Mutating a minibinder against a bacterial MarR family regulator

The target is an EPS-associated transcriptional regulator of the MarR family, from bacteria.

Target sequence: MGNIKSRDDRYDSEFRVLRAVGERPDFTQREIARSAGISLGAINYCLKGLIAKGHVKVENFQKSGNKKNYIYVLTPEGLAIRAAMAANFLRRRVAEYESLKAEIEALEQEEAIFHHSRPASERLQSDN

Starting binder: MSRRERRERRRREAREYVKRAIRALREYADKDDPVIELLIRILERGLRDETAEEAIRFLQAAFA

The two are predicted to dock like this:
Amino acid sequence: MGNIKSRDDRYDSEFRVLRAVGERPDFTQREIARSAGISLGAINYCLKGLIAKGHVKVENFQKSGNKKNYIYVLTPEGLAIRAAMAANFLRRRVAEYESLKAEIEALEQEEAIFHHSRPASERLQSDN
Amino acid sequence: MSRRERRERRRREAREYVKRAIRALREYADKDDPVIELLIRILERGLRDETAEEAIRFLQAAFA
């Protein structure tokens, strides 16, 4: 049995929902689902989990008898976790970019003479 | 409630908000992540310098 795969899917959904909630404080459940790219059935389950964890709370909505009378907001914990999730994603992407860049530079160094810009190449090595 | 009392309440609430955010970041699974440490330092500076509301706005805008 694959023990880990459903956990990764849950993290992805939770991050997308946390981002959507922070995007507009007046989003309804339907609008959050649309922004996060998940179904209405999934959004209800995900929001309940995030509320239970203390990352999202329902806040004051005294206006009309409309379903849009309540809003979802990030708690301090939810905002912090969203930032941490985004930071980890960005850090991973930067590492992937740097790995790809190094591979391309190695290929260019192998064949392209006029890629040899003395200042750039020497500056990079001397800055180490 | 006076303007001074409302300002004092907002500052107190902002400090508590930042403390909760720092706690959540420290409990996050990625130990020794330099970006998470940077976020924590920025939030801690907000507490020390009494600029917690600005630190919250920074966190709201970061990675938005």

All structures here are predicted, and every verdict on binding comes from their computed interfaces rather than from measurement.

With Q60N/A61G, the binder would probably bind better than the starting design. Binder N60, in helix 3, is a shorter amide than glutamine but still packs on target L79 and keeps the backbone hydrogen bond with target R82. Position 61 has no steady contact either way. In helix 1, binder Y17 gains a hydrogen bond to the target's L74 backbone and packs on T75, while binder Y28 trades target A84 and N88 for E77. A small shift in seating may explain the gain, though neither mutation can be credited alone. This design becomes the incumbent.

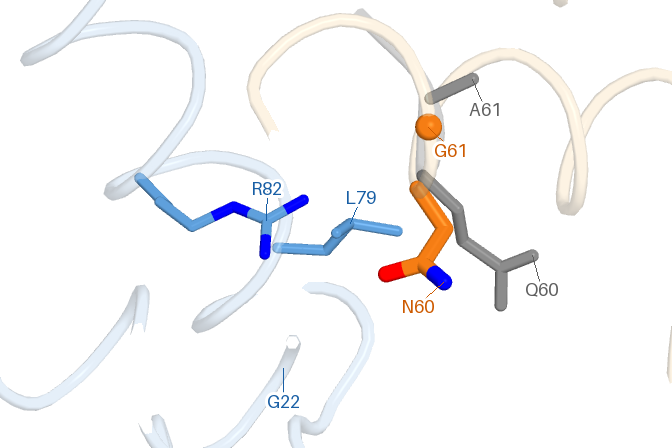
Q60N/A61G near target G22, L79 and R82, with old side chains gray, new ones orange and target residues blue. Dashes in these pictures mark polar contacts in a single prediction; the description keeps to bonds found in a majority of the models.

If A24E/L39M goes ahead, the incumbent is predicted to be much the better binder. Binder A24 packs on target E77, and binder L39, in helix 2, only grazes target A83. The variant has no reliable docked structure, so its contacts are unknown. A glutamate facing E77 plausibly brings charge repulsion.

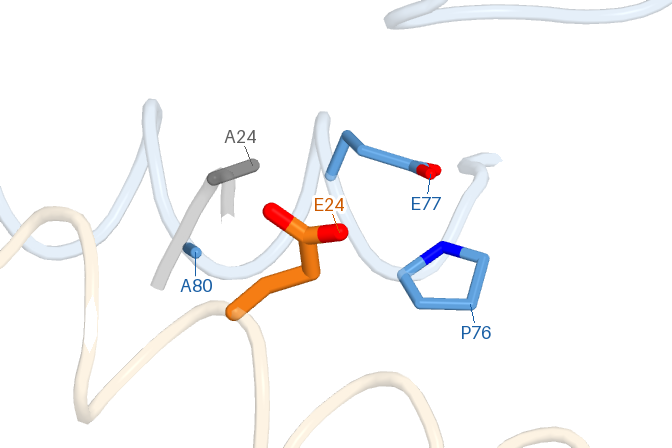
A24E with target P76, E77 and A80.

The takeaway for Y28K/A64E is that predicted binding deteriorates sharply. Binder Y28 lies against target H55, E77, A80 and I81, while the terminal A64 hardly reaches target R82. The variant cannot be placed with confidence. Lysine's thin, charged chain is probably a poor substitute for a broad ring on this partly nonpolar patch.

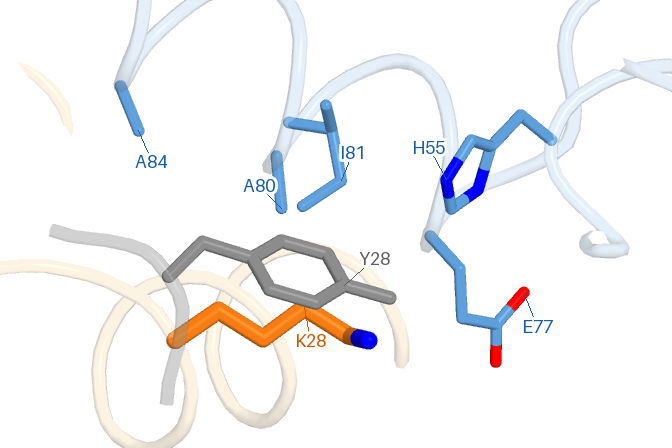
Y28K with target H55, E77, A80, I81 and A84.

After Y17I/F63W, the binder likely binds far more loosely. Binder I17 keeps only target P76, losing the tyrosine's packing on T75 and L79 and its hydrogen bond to L74, which isoleucine has no hydroxyl to make. In the binder's tail, W63 keeps target A86 but exchanges A83 for F15 and L90. The salt bridge from binder D30 to target R91 also goes. Either mutation could be responsible.

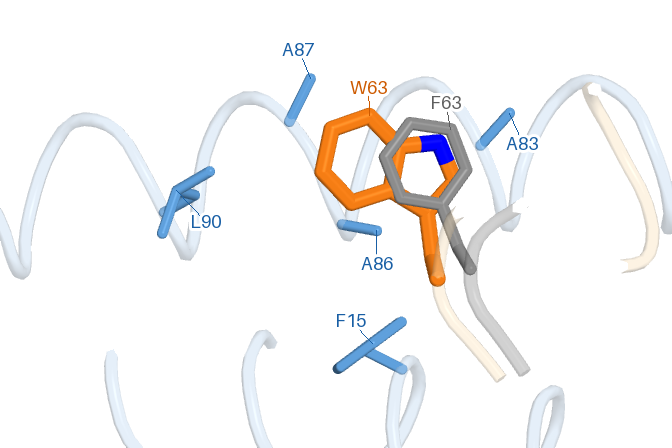
F63W with target F15, A83, A86, A87 and L90.

Comparing R20E/L39F with the incumbent, the predicted advantage lies heavily with the incumbent. Binder E20 still packs on target P76, but the arginine's salt bridge to target E77 is gone, leaving acid near acid. Binder F39 packs on target A83 more fully than leucine does. Charge reversal is the likelier culprit.

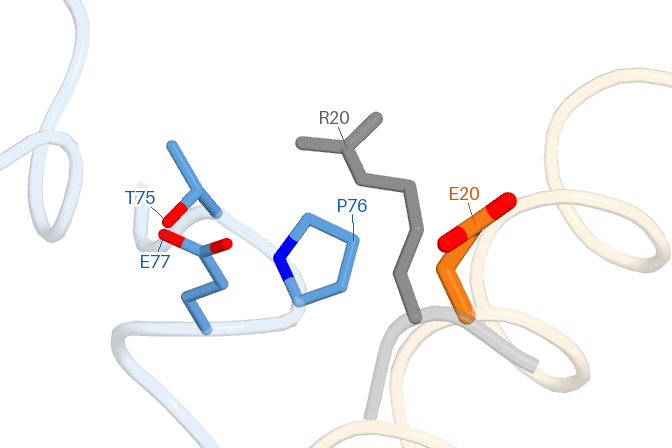
R20E with target T75, P76 and E77.

With R20M/A29E, binding would probably be badly compromised. No convincing complex emerges. Methionine keeps a long chain at binder position 20 but cannot pair with target E77, again suggesting that the positive charge matters. However, binder A29, a loop residue just brushing target A84, also becomes charged and may contribute.

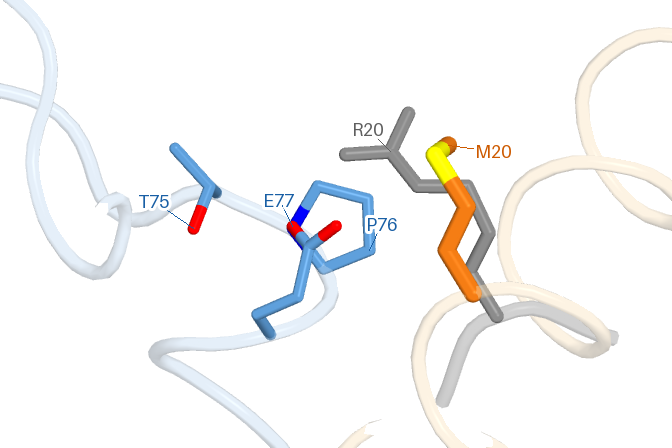
R20M with target T75, P76 and E77.

If A24L/L59Y goes ahead, the incumbent is expected to bind far better. Binder A24 rests on target E77 and binder L59, in helix 3, on target L79. Both replacements are larger, so crowding is a reasonable guess, but the variant's placement is too uncertain to tell.

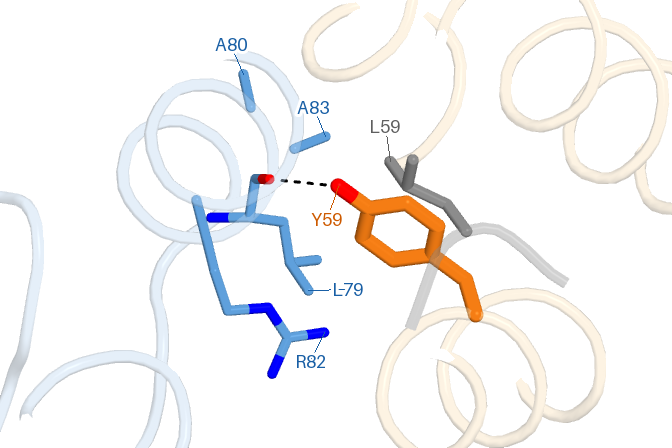
L59Y with target L79, A80, R82 and A83.

For N60Y/F63I, the takeaway is that predicted binding deteriorates. Binder Y60 retains the asparagine's contacts with target L79 and R82; a backbone hydrogen bond can survive a change of side chain. Binder I63 keeps target A86 and exchanges A83 for F15 and R82. Farther away, binder Y17 loses target L74 and T75, so the cost may come from a shift that disturbs helix 1.

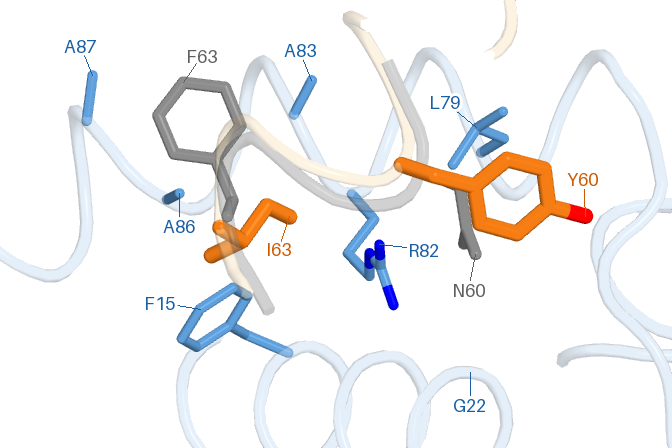
N60Y/F63I with target F15, G22, L79, R82, A83, A86 and A87.

After L39F/L59F, the binder likely binds much more weakly. Binder F39 again packs on target A83. Binder F59 makes a backbone hydrogen bond with target R82 but gives up the leucine's packing on L79, and binder N60 loses both of those target residues. Together with L59Y, this suggests that a ring fits poorly at position 59.

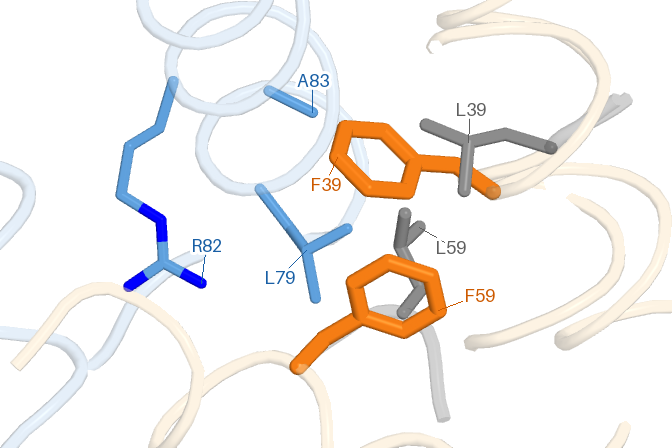
L39F/L59F with target L79, R82 and A83.

Between R20V/L25Y and the incumbent, the prediction strongly favors the incumbent. The variant finds no dependable pose. Valine at binder position 20 cannot form the salt bridge to target E77, and tyrosine may be too bulky where binder L25 meets target A80.

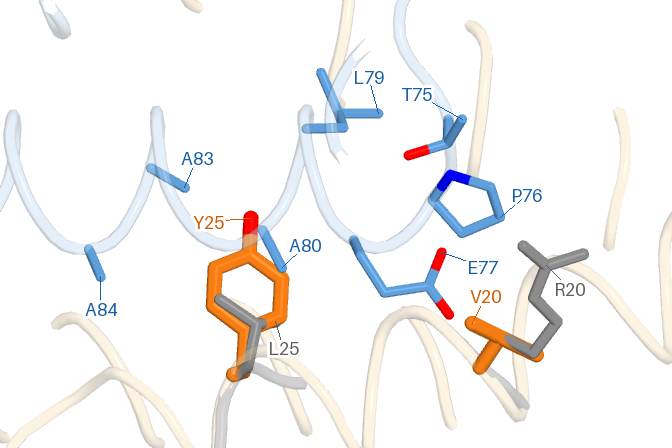
R20V/L25Y laid onto the incumbent's pose, with target T75, P76, E77, L79, A80, A83 and A84.

With Y17F/D33L, binding would probably suffer greatly. Binder F17 preserves the packing on target T75, P76 and L79, but without a hydroxyl it loses the hydrogen bond to L74. In the binder's loop, L33 has no steady contact where aspartate paired with target R91, and binder D30 loses its bridge to R91 too. These polar links seem valuable, although their contributions cannot be separated.

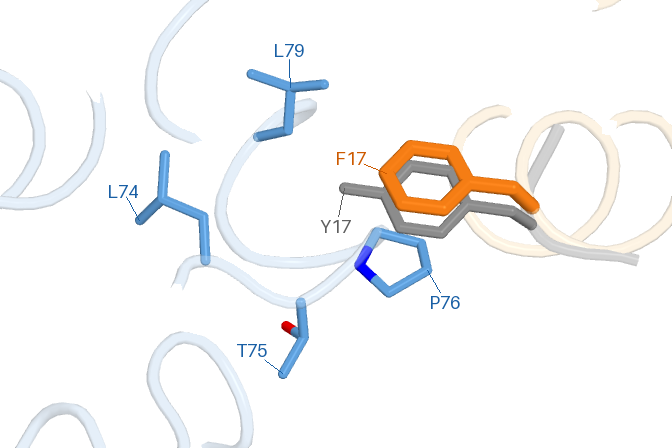
Y17F with target L74, T75, P76 and L79.

If A21L/L59I/A64S goes ahead, the incumbent is predicted to be outperformed. Binder A21, in helix 1, scarcely reaches target P76 and A80, whereas L21 packs on both and on L79, which binder Y17 relinquishes. Binder I59 keeps the leucine's contact with target L79, and S64 only brushes target R19 instead of R82. Filling a nonpolar gap at position 21 is the most apparent explanation, though it is not tested alone. The design becomes the incumbent, with all three mutations.

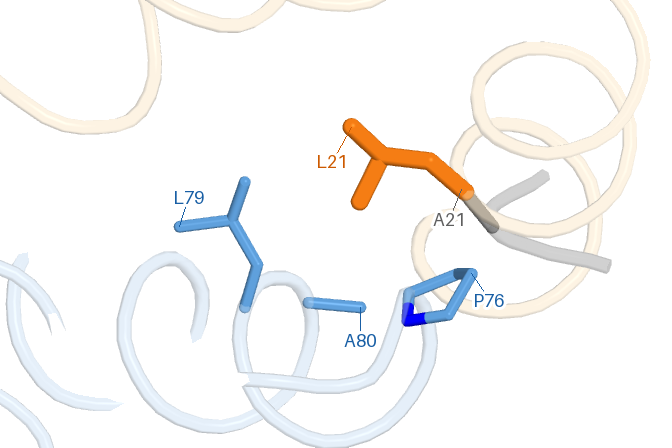
A21L with target P76, L79 and A80.

The takeaway for L39F/D49E is that predicted binding improves. Binder F39 turns a glancing contact with target A83 into packing, and binder I36 now packs there too. Position 49, in helix 2, has no steady target contact with either acid. The small alanine plausibly leaves room for a ring. The earlier losses with L39F may therefore reflect its partners, R20E and L59F, or the different background. This design is the new incumbent.

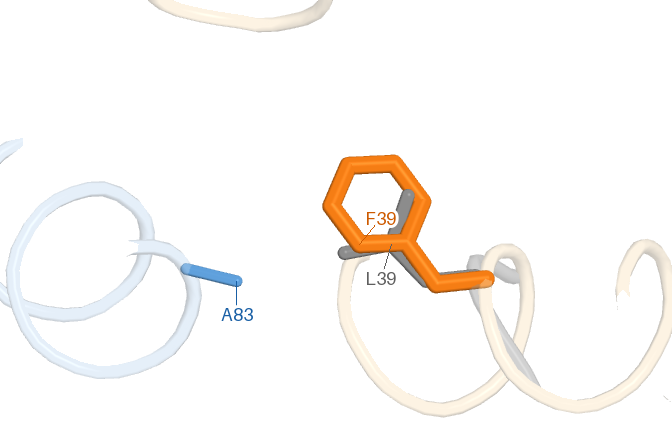
L39F with target A83.

After Y17F/L21D, the binder likely binds far less tightly. No trustworthy complex is obtained. The binder loses the hydroxyl through which Y17 now bonds to the backbone of target L74 and T75. Aspartate also replaces L21 against target P76, L79 and A80, a nonpolar patch where burying a charge should be costly.

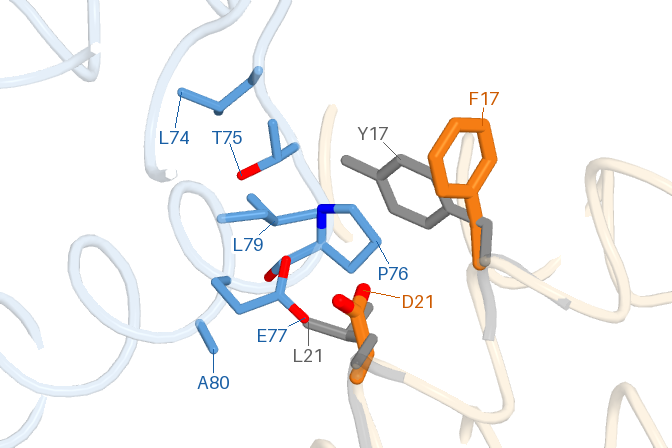
Y17F/L21D laid onto the incumbent's pose, with target L74, T75, P76, E77, L79 and A80.

Setting Y28W/A29V against the incumbent gives the incumbent a large predicted advantage. Binder Y28 spans target E77, A80 and I81, but W28 keeps only I81. Binder V29 packs on target A84, which alanine only skims. Meanwhile binder D30 loses target R91, and binder N60 loses target L79. The added bulk may unseat the end of helix 1 and the adjoining loop.

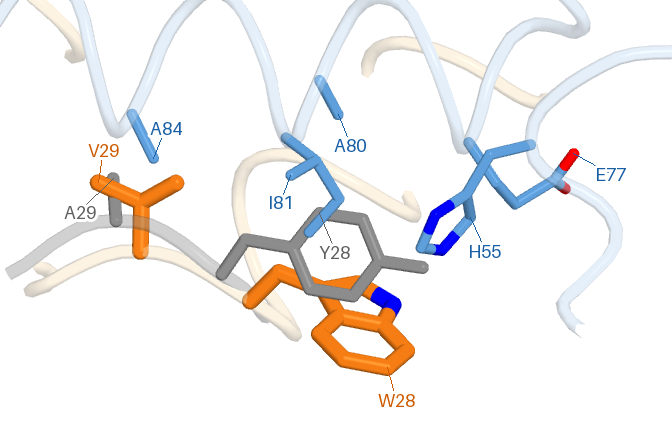
Y28W/A29V with target H55, E77, A80, I81 and A84.

With L25Y/I36Q/I56L, binding would probably be severely weakened. The variant has no credible docked arrangement. Tyrosine may again crowd target A80, and glutamine puts a polar amide where binder I36 packs on target A83 and A87. Binder I56 has only marginal contact with target L79, so its replacement is a less obvious suspect.

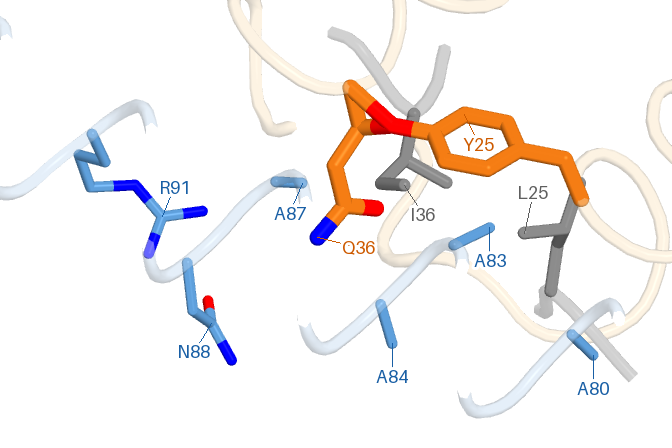
L25Y/I36Q with target A80, A83, A84, A87, N88 and R91.

The best design overall carries A21L/L39F/D49E/L59I/Q60N/A61G/A64S. It is predicted to bind far better than the starting binder, with a confidently modelled interface.

Final binder: MSRRERRERRRREAREYVKRLIRALREYADKDDPVIELFIRILERGLREETAEEAIRFINGAFS

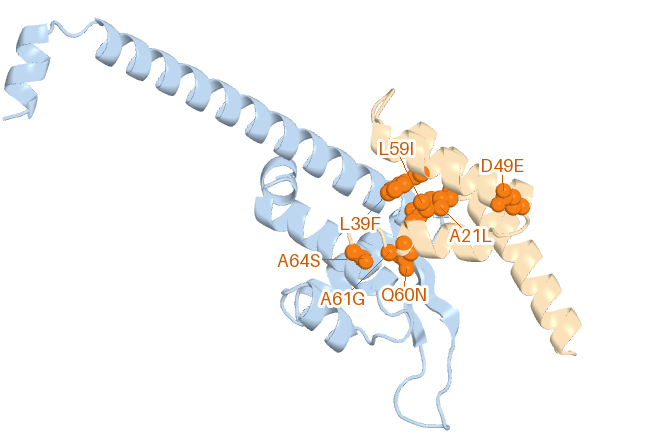
The final complex, with the target pale blue, the binder pale orange and side chains that differ from the start as orange spheres.

The predictions favor nonpolar cover along the target's helical surface from P76 to L90. On the binder, that means leucines at 21 and 25 around target A80, an aliphatic residue at 59 against target L79, and V35, I36 and F39 over target A83 and A87. Binder Y28 covers target E77, A80 and I81, and binder F63 meets target A86 and L90.

Around this patch, they favor matched polar groups: binder Y17's hydroxyl for the target backbone at L74 and T75, binder R20's positive charge for target E77, and binder D30 and D33 for target R91. Binder N60 ends up hydrogen bonding to target G22 and R82.

They disfavor acids facing target E77, charged or polar groups on the nonpolar patch, and removal of those polar partners. On the binder, they also disfavor enlarging A24, rings at 25 or 59, and the replacements tried for Y28 and F63. Because every design combines mutations, these preferences remain inferences. Extra bulk appears most useful where a small nonpolar gap remains, as at binder positions 21 and 39.